The target was a carrier domain-containing protein from Bordetella.

Target sequence: MKNTSLEEFIESFLTACDFVEDVRVTGQSRFDEMADFDSLAMLGVIIMMEAEYGRPVTADKVFTLGTVGALHAYAQGAA

Starting antibody Fv, numbered sequentially along each chain: VH: QITLKESGPTLVKPTQTLTLTCTVSGFSLSDSEMHWIRQPPGKALEWLGVIYVAGRKYYNAAFMSRLTITKDNSKNQVVLTMNNMDPVDTATYYCAREDAAIGALLYWGQGTLVTVSS VL: DIQMTQSPSSLSASVGDRVTITCKASQDIYRYLAWYQQKPGKAPKLLIYDASSRYTGVPDRFSGSGYGTDFTFTISSLQPEDIATYFCQQTKSVRTTFGQGTKLEIK

In silico complex, binder last:
Amino acid sequence: MKNTSLEEFIESFLTACDFVEDVRVTGQSRFDEMADFDSLAMLGVIIMMEAEYGRPVTADKVFTLGTVGALHAYAQGAA
Amino acid sequence: QITLKESGPTLVKPTQTLTLTCTVSGFSLSDSEMHWIRQPPGKALEWLGVIYVAGRKYYNAAFMSRLTITKDNSKNQVVLTMNNMDPVDTATYYCAREDAAIGALLYWGQGTLVTVSS
Amino acid sequence: DIQMTQSPSSLSASVGDRVTITCKASQDIYRYLAWYQQKPGKAPKLLIYDASSRYTGVPDRFSGSGYGTDFTFTISSLQPEDIATYFCQQTKSVRTTFGQGTKLEIK
Repeated sequence: MKNTSLEEFIESFLTACDFVEDVRVTGQSRFDEMADFDSLAMLGVIIMMEAEYGRPVTADKVFTLGTVGALHAYAQGAA
Repeated sequence: QITLKESGPTLVKPTQTLTLTCTVSGFSLSDSEMHWIRQPPGKALEWLGVIYVAGRKYYNAAFMSRLTITKDNSKNQVVLTMNNMDPVDTATYYCAREDAAIGALLYWGQGTLVTVSS
Repeated sequence: DIQMTQSPSSLSASVGDRVTITCKASQDIYRYLAWYQQKPGKAPKLLIYDASSRYTGVPDRFSGSGYGTDFTFTISSLQPEDIATYFCQQTKSVRTTFGQGTKLEIK
């Protein structure tokens, strides 16, 4: 489990998603209101969560968490 | 206490290169997304660019060809370099720290007025 | 780039009046909009983020609403210290843009 700031998490997230457009990502960014967040971006997020943070997620879990900030908190050990 | 302070020349001649330094305290620059914004006298704010914690950068397309943002985490400094200055670039220049949790520019420097004239 | 059209460009109101300022985005920005207050000679100060969320310490009289392309900022009861220029900012794109500003004066 990797302990990182939200700002570090956002850069990992941006790398994992590899957006075509210059999408702004913050802790308030919602997965259902995020340009270019397609199934390939989601797959990148799932891989990043396992490989970098040791916290497996499903697509359903990501959408239930709802925001990038909540996903970061989950990566840090929150339920 | 978080502070940001812009420093550099207040008068620049046309065609010269402007270098401004934003010196920060009260937080770690290695954990912060830092922006430069300018405001011509009596006009709207213009975003210039951002540098992310690991060095990812984005620039305003209108300034991209002559704008560079760099940082030195050990000195707590973010540096704006803008080539080929013109009188229309006369403005107050601000550095600002984004709060990544809320996605807004929460902390701003006091700004420094840069006048470009012969 | 996403254009932000703010109106009115200036307005005068009396203490106690309700003041309304609008911003229009040239494309859907969801809720990703902030409002700032800028007093003369000072840097902008954040008031509202995510269209309607008031930042900590901002008085209750300041509020925001809207979604998509049409956004409204309201001061419910204007106070003398509210003399300032107000700006909206779209925060959907990393290439963020600001409205032209609304200069607010008190009669």

All structures were computer models, and every effect on binding was predicted from them rather than measured.

The first design looked at VH G103Q, and the prediction was greatly reduced binding. The glycine backbone had hydrogen-bonded to target R24, whereas with glutamine the antibody could not be placed reliably. This part of CDR-H3 may need glycine's small size or flexibility. The starting design remained the parent sequence.

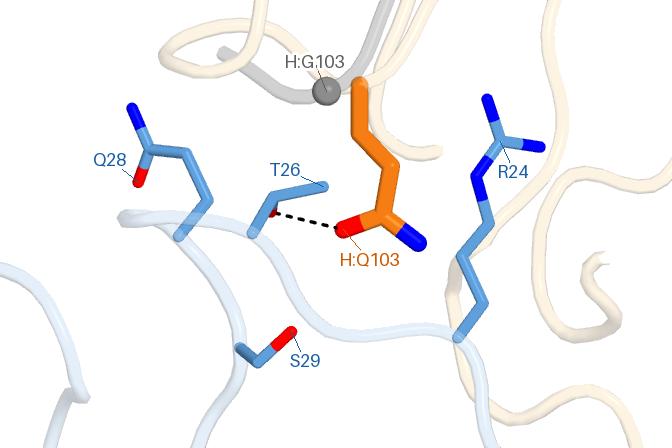
VH G103Q beside target R24, T26, Q28 and S29, with the old side chain gray, the new one orange and target residues blue. Dashes in these pictures mark polar contacts in a single prediction; some don't hold up in repeat predictions, and the text doesn't count them.

VL Y32F with VL Y49R greatly weakened predicted binding. VL Y32 had rested against target S29 and E33 and hydrogen-bonded to the backbone of R30 and E33. Phenylalanine, lacking the hydroxyl, lost those bonds and kept only glancing contact. Framework position 49 grazed target Q28 with either side chain, making Y32F the likelier cause. Neither substitution was kept.

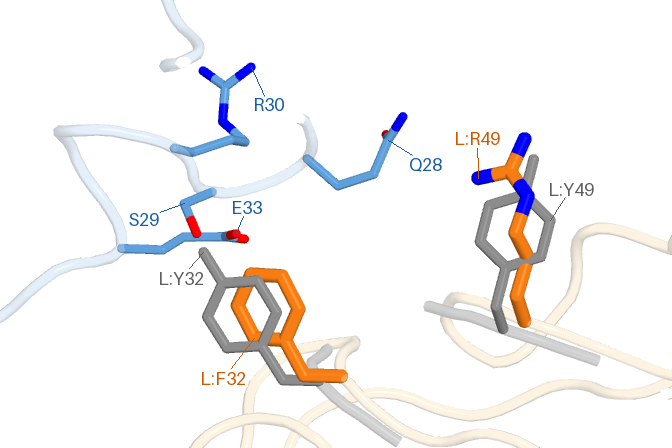
VL Y32F and Y49R with target Q28, S29, R30 and E33.

With VL T91I, the modelled hold on the target was neither tighter nor looser. Both side chains lay against target R24, suggesting some tolerance at this CDR-L3 position. The parent sequence kept threonine.

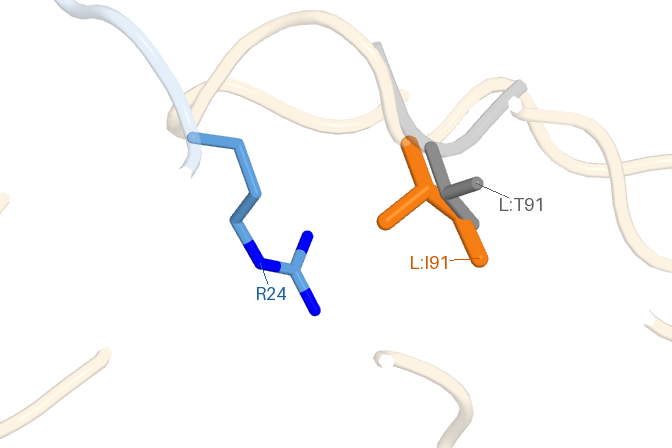
VL T91I beside target R24.

For VH E98W with VH I102N, the prediction was reduced binding. Tryptophan touched target R24 and T26 but gave up glutamate's salt bridge to R24, while position 102 only brushed target Q28 before and after. VH E33 picked up a bridge to R24, but VH G103 lost its bond there. The arginine seemed better served by the original arrangement, which was retained.

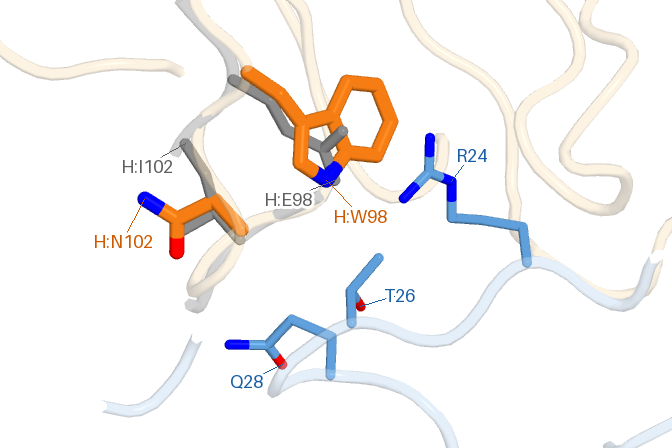
VH E98W and I102N with target R24, T26 and Q28.

VH G103D with VL Q89W weakened predicted binding. Aspartate replaced glycine's backbone bond to target R24 with a salt bridge and met T26 and Q28; VL position 89 stayed peripheral. Meanwhile, CDR-H2 lost contacts with target E8, E11 and L14. An attractive local charge pair may have cost fit elsewhere, and both substitutions were dropped.

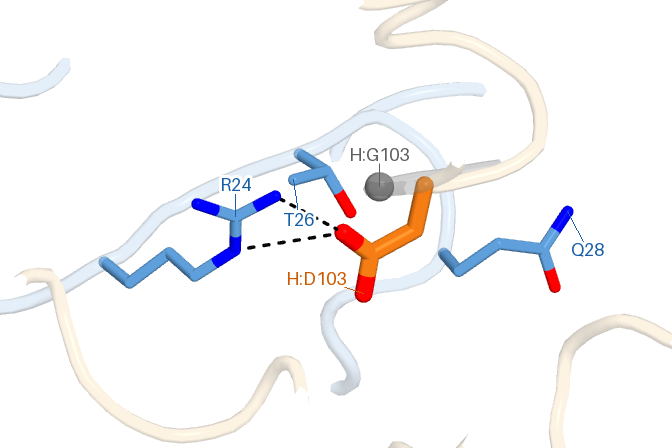
VH G103D with target R24, T26 and Q28.

The next substitutions were VH G55K and VL R31Y, and the modelled hold was much looser. Tyrosine contacted target R30 and the Q28 backbone but forfeited arginine's salt bridge to target E33. Lysine found no steady partner where glycine had skimmed target E11, and neighbouring VH V53 and A54 lost their backbone bonds to that glutamate. Either loss could have mattered, and the parent sequence stood.

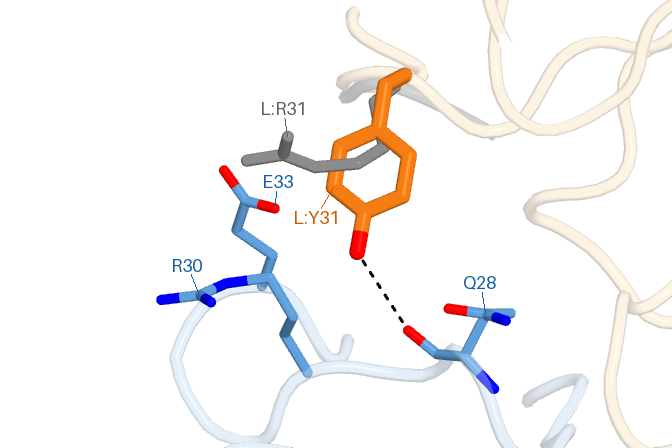
VL R31Y with target Q28, R30 and E33.

Pairing VH E33N with VL T91I was predicted to do essentially nothing to binding. Asparagine had less contact with target E7 than glutamate had, and isoleucine again lay against target R24. VH D31 also ceased to sit near the like charge of target E8, so easing repulsion was apparently not enough here. The pair was not carried forward.

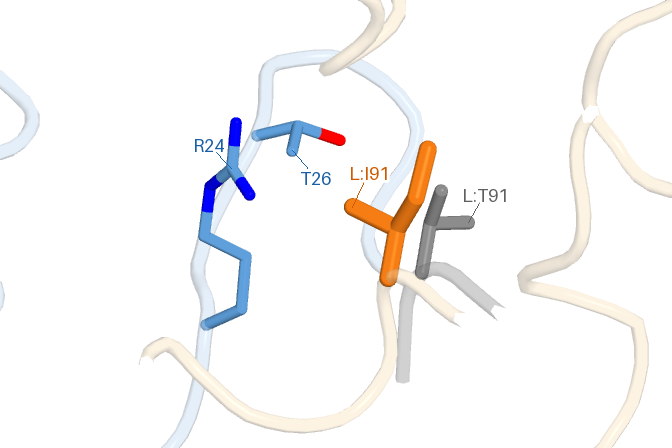
VL T91I with target R24 and T26.

VH R56K with VL Y32K sharply weakened computed binding. Arginine had formed a salt bridge to target E11, touched L14 and hydrogen-bonded to T15; lysine turned to target D22 instead. Preserving charge thus did not preserve contacts. VL K32 exchanged tyrosine's network for a bond to the target Q28 backbone. With both sites disrupted, neither substitution could be blamed alone, and neither was kept.

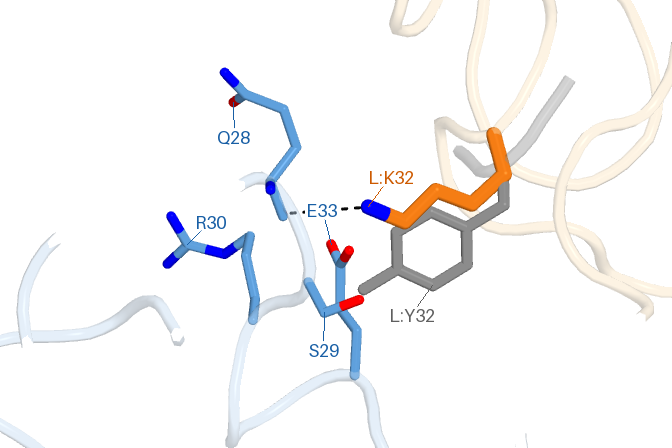
VL Y32K with target Q28, S29, R30 and E33.

After VL K92S, the expected hold was about the same. Lysine had scarcely reached target R24, while serine formed a backbone-to-backbone hydrogen bond with it. VH V53 lost contact with target E11, possibly offsetting the gain. The parent sequence was unchanged.

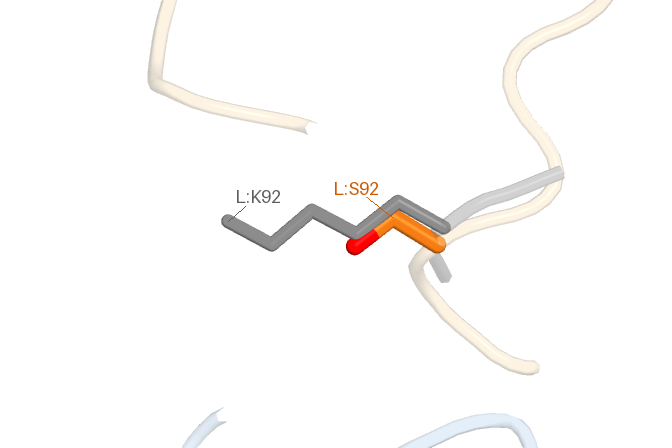
VL K92S, with no target residue close enough to be drawn.

Another design combined VH R56F and VH Y58L, and the prediction was far poorer binding. The original residues had engaged target E11, L14, T15 and D22, but the variant gave no dependable binding arrangement. Purely hydrophobic replacements plausibly suited this acidic surface badly, and both were discarded.

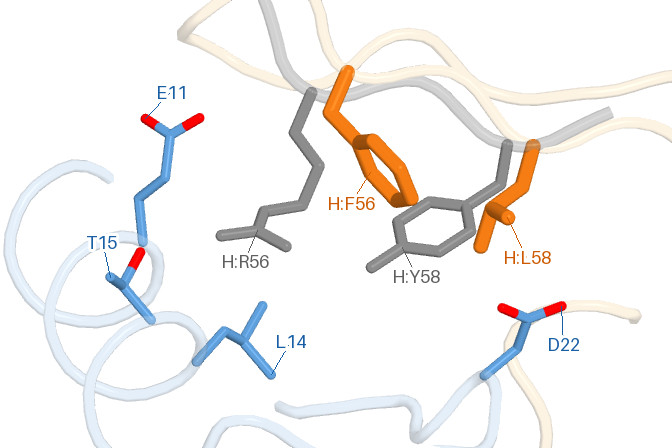
VH R56F and Y58L with target E11, L14, T15 and D22.

VH D31T with VH E33I strengthened predicted binding. Aspartate had sat near the like charge of target E8, whereas neutral threonine lightly touched E7. Isoleucine preserved glutamate's contact with target E7 without its negative charge. Nearby, VH G55 and R56 gained contacts with target E11, although VH V53 lost some packing. Removing both acids while keeping contact at position 33 probably suited this acidic helix, though the contributions were not separated. This design became the parent sequence.

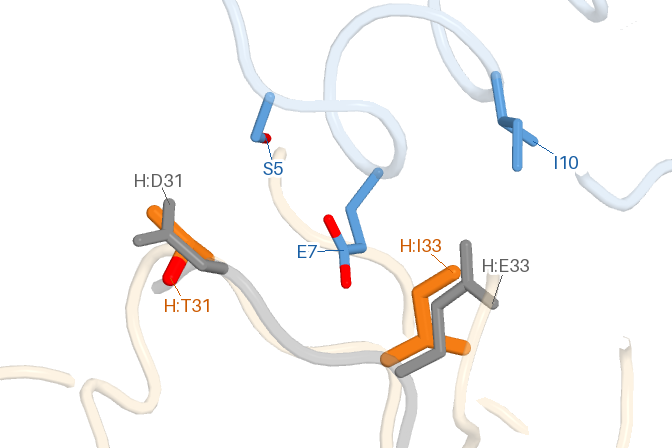
VH D31T and E33I with target S5, E7 and I10.

With VH I33L, the modelled hold was no tighter or looser than that of the new parent sequence. Leucine met target E7 as isoleucine had, suggesting that the exact branching mattered little. Isoleucine stayed.

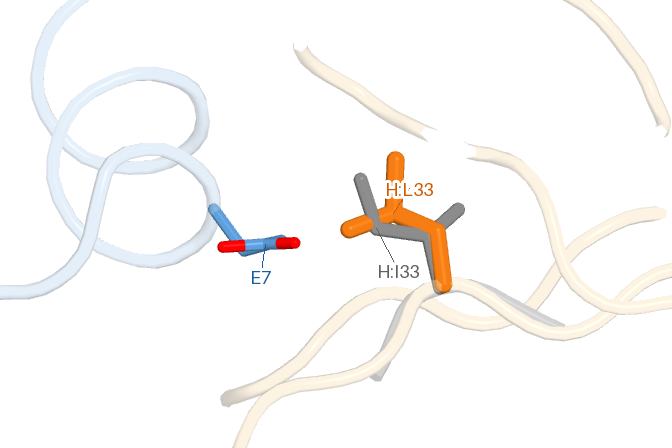
VH I33L beside target E7.

For VH T31S with VH V53Q, the predicted effect was reduced binding. Serine, like threonine, only grazed target E7. Glutamine extended valine's packing from target E7 to E8 and E11 and added a hydrogen bond to E11, but VH G55 lost its own bond there. The longer side chain may have disturbed the loop despite its extra contacts. Neither substitution was adopted.

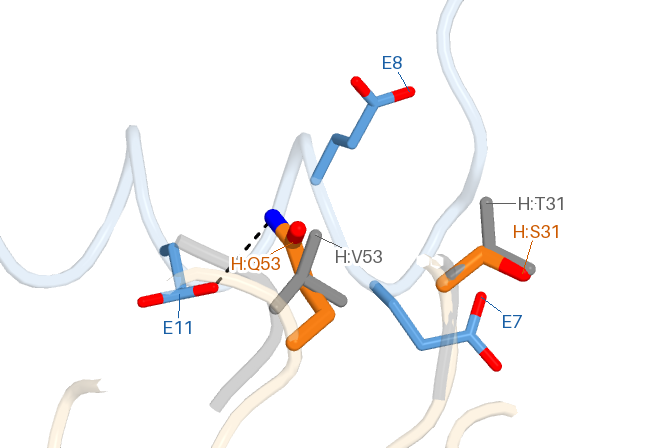
VH T31S and V53Q with target E7, E8 and E11.

VH A100Q with VL V94Y greatly weakened predicted binding. Glutamine kept alanine's backbone bond to target G27 but traded contact with L6 for I10. Tyrosine reached target V23 while losing valine's backbone bond to D22. VH I33 and Y52 also lost their packing against the target helix, as though added bulk had displaced the antibody. Both substitutions were set aside.

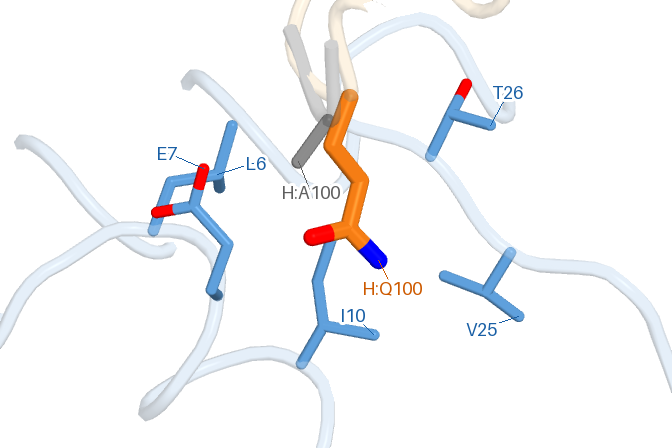
VH A100Q with target L6, E7, I10, V25 and T26.

The substitutions VH A100I and VL R31Q left the computed hold much looser. Isoleucine added target I10 and T26 to alanine's contacts, while glutamine reduced the salt bridge with target E33 to a hydrogen bond. VH G55 also lost its bond to target E11. Crowding, the missing charge or both could have been responsible, and the parent sequence was retained.

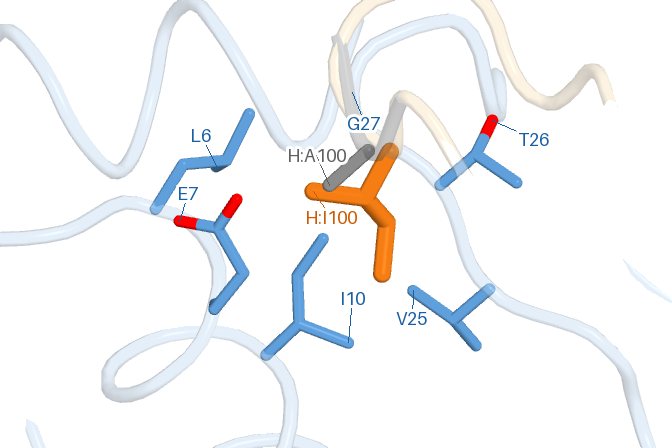
VH A100I with target L6, E7, I10, V25, T26 and G27.

Examined alone, VL Y32W was predicted to reduce binding. Tryptophan lay against target Q28 and S29 but lost tyrosine's contact with E33 and its bonds to the R30 and E33 backbone. As with phenylalanine, an aromatic ring without the hydroxyl seemed insufficient. Tyrosine stayed.

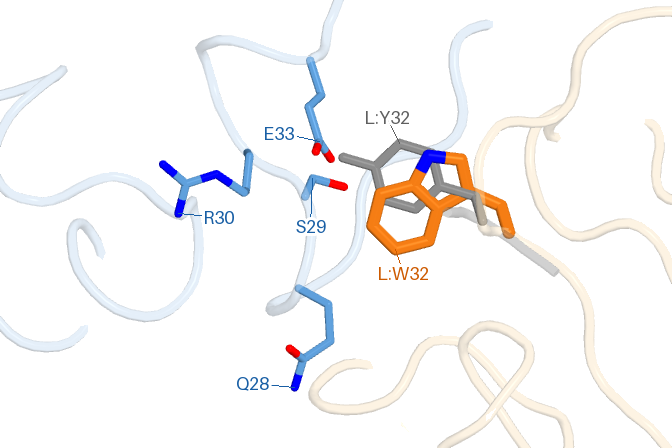
VL Y32W with target Q28, S29, R30 and E33.

VL S93T strengthened predicted binding. Serine had hardly touched target D22 and R24, whereas threonine, with its extra methyl group, settled against D22. The neighbours rearranged: VL R95 gained packing and a backbone bond to that aspartate, while VL V94 and VH Y58 lost packing against it. CDR-L3 may have fitted better as a whole, and the substitution joined the parent sequence.

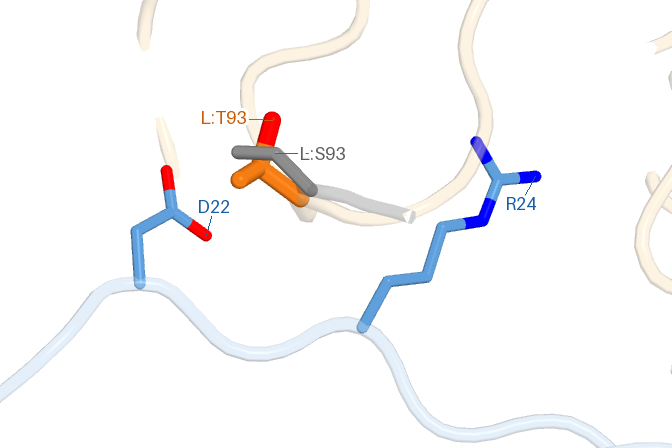
VL S93T with target D22 and R24.

With VH V53P and VL R95Q, the modelled hold was tighter. Proline kept valine's contacts with target E7 and E8 but, having no backbone NH, lost the bond to E11. Glutamine gave up arginine's salt bridge to target D22 and found no lasting partner. Elsewhere, VH T31 gained contacts with target S5 and E8, and VH Y58 returned to D22, while some contacts with target Q28 and E33 disappeared. Proline may have steadied CDR-H2, but the contacts did not clearly explain the gain. Both substitutions were kept.

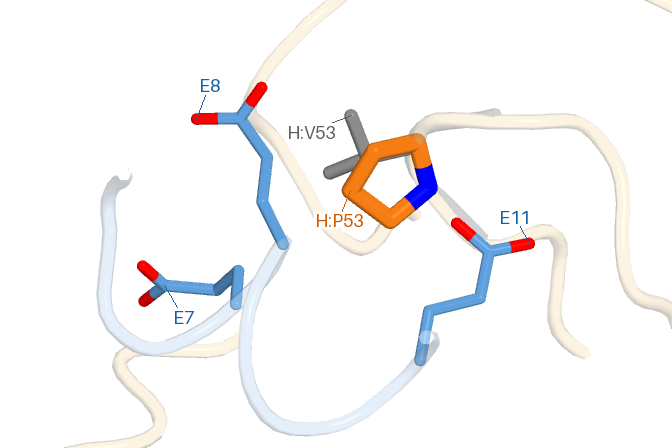
VH V53P with target E7, E8 and E11.

That design was the best overall, with far stronger predicted binding than the start and a confidently modelled interface. It carried VH D31T, E33I and V53P, together with VL S93T and R95Q.

Final sequence: VH: QITLKESGPTLVKPTQTLTLTCTVSGFSLSTSIMHWIRQPPGKALEWLGVIYPAGRKYYNAAFMSRLTITKDNSKNQVVLTMNNMDPVDTATYYCAREDAAIGALLYWGQGTLVTVSS VL: DIQMTQSPSSLSASVGDRVTITCKASQDIYRYLAWYQQKPGKAPKLLIYDASSRYTGVPDRFSGSGYGTDFTFTISSLQPEDIATYFCQQTKTVQTTFGQGTKLEIK

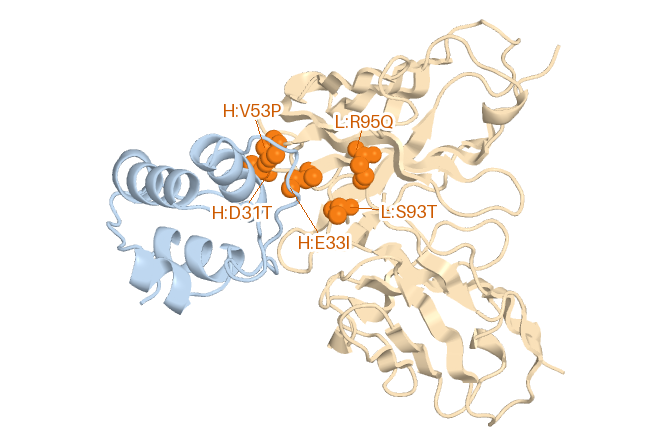
The final complex, with the target pale blue, the antibody pale orange and side chains that differ from the start as orange spheres.

Along the target's acidic helix, the predictions favored neutral residues facing E7 and E8: threonine at VH 31, isoleucine or leucine at VH 33, and proline at VH 53, tested only alongside VL Q95. Target E11, L14 and T15 were held by VH Y52, VH R56 and the backbone of the small residues VH A54 and G55. Around target R24 and the following loop, the preferred CDR-H3 kept an acid at VH 98, alanine at 100 and glycine at 103. Near target R30 and E33, the predictions favored tyrosine at VL 32 and arginine at VL 31; near target D22, they favored threonine at VL 93 beside valine at 94.

The predictions argued against enlarging the small VH residues at 55, 100 and 103, or replacing VH R56, VH E98, VL R31 or VL Y32, although only VH 103 and VL 32 among these were tested alone. Extra contacts at one residue often came with poorer predicted binding when existing bonds were lost elsewhere.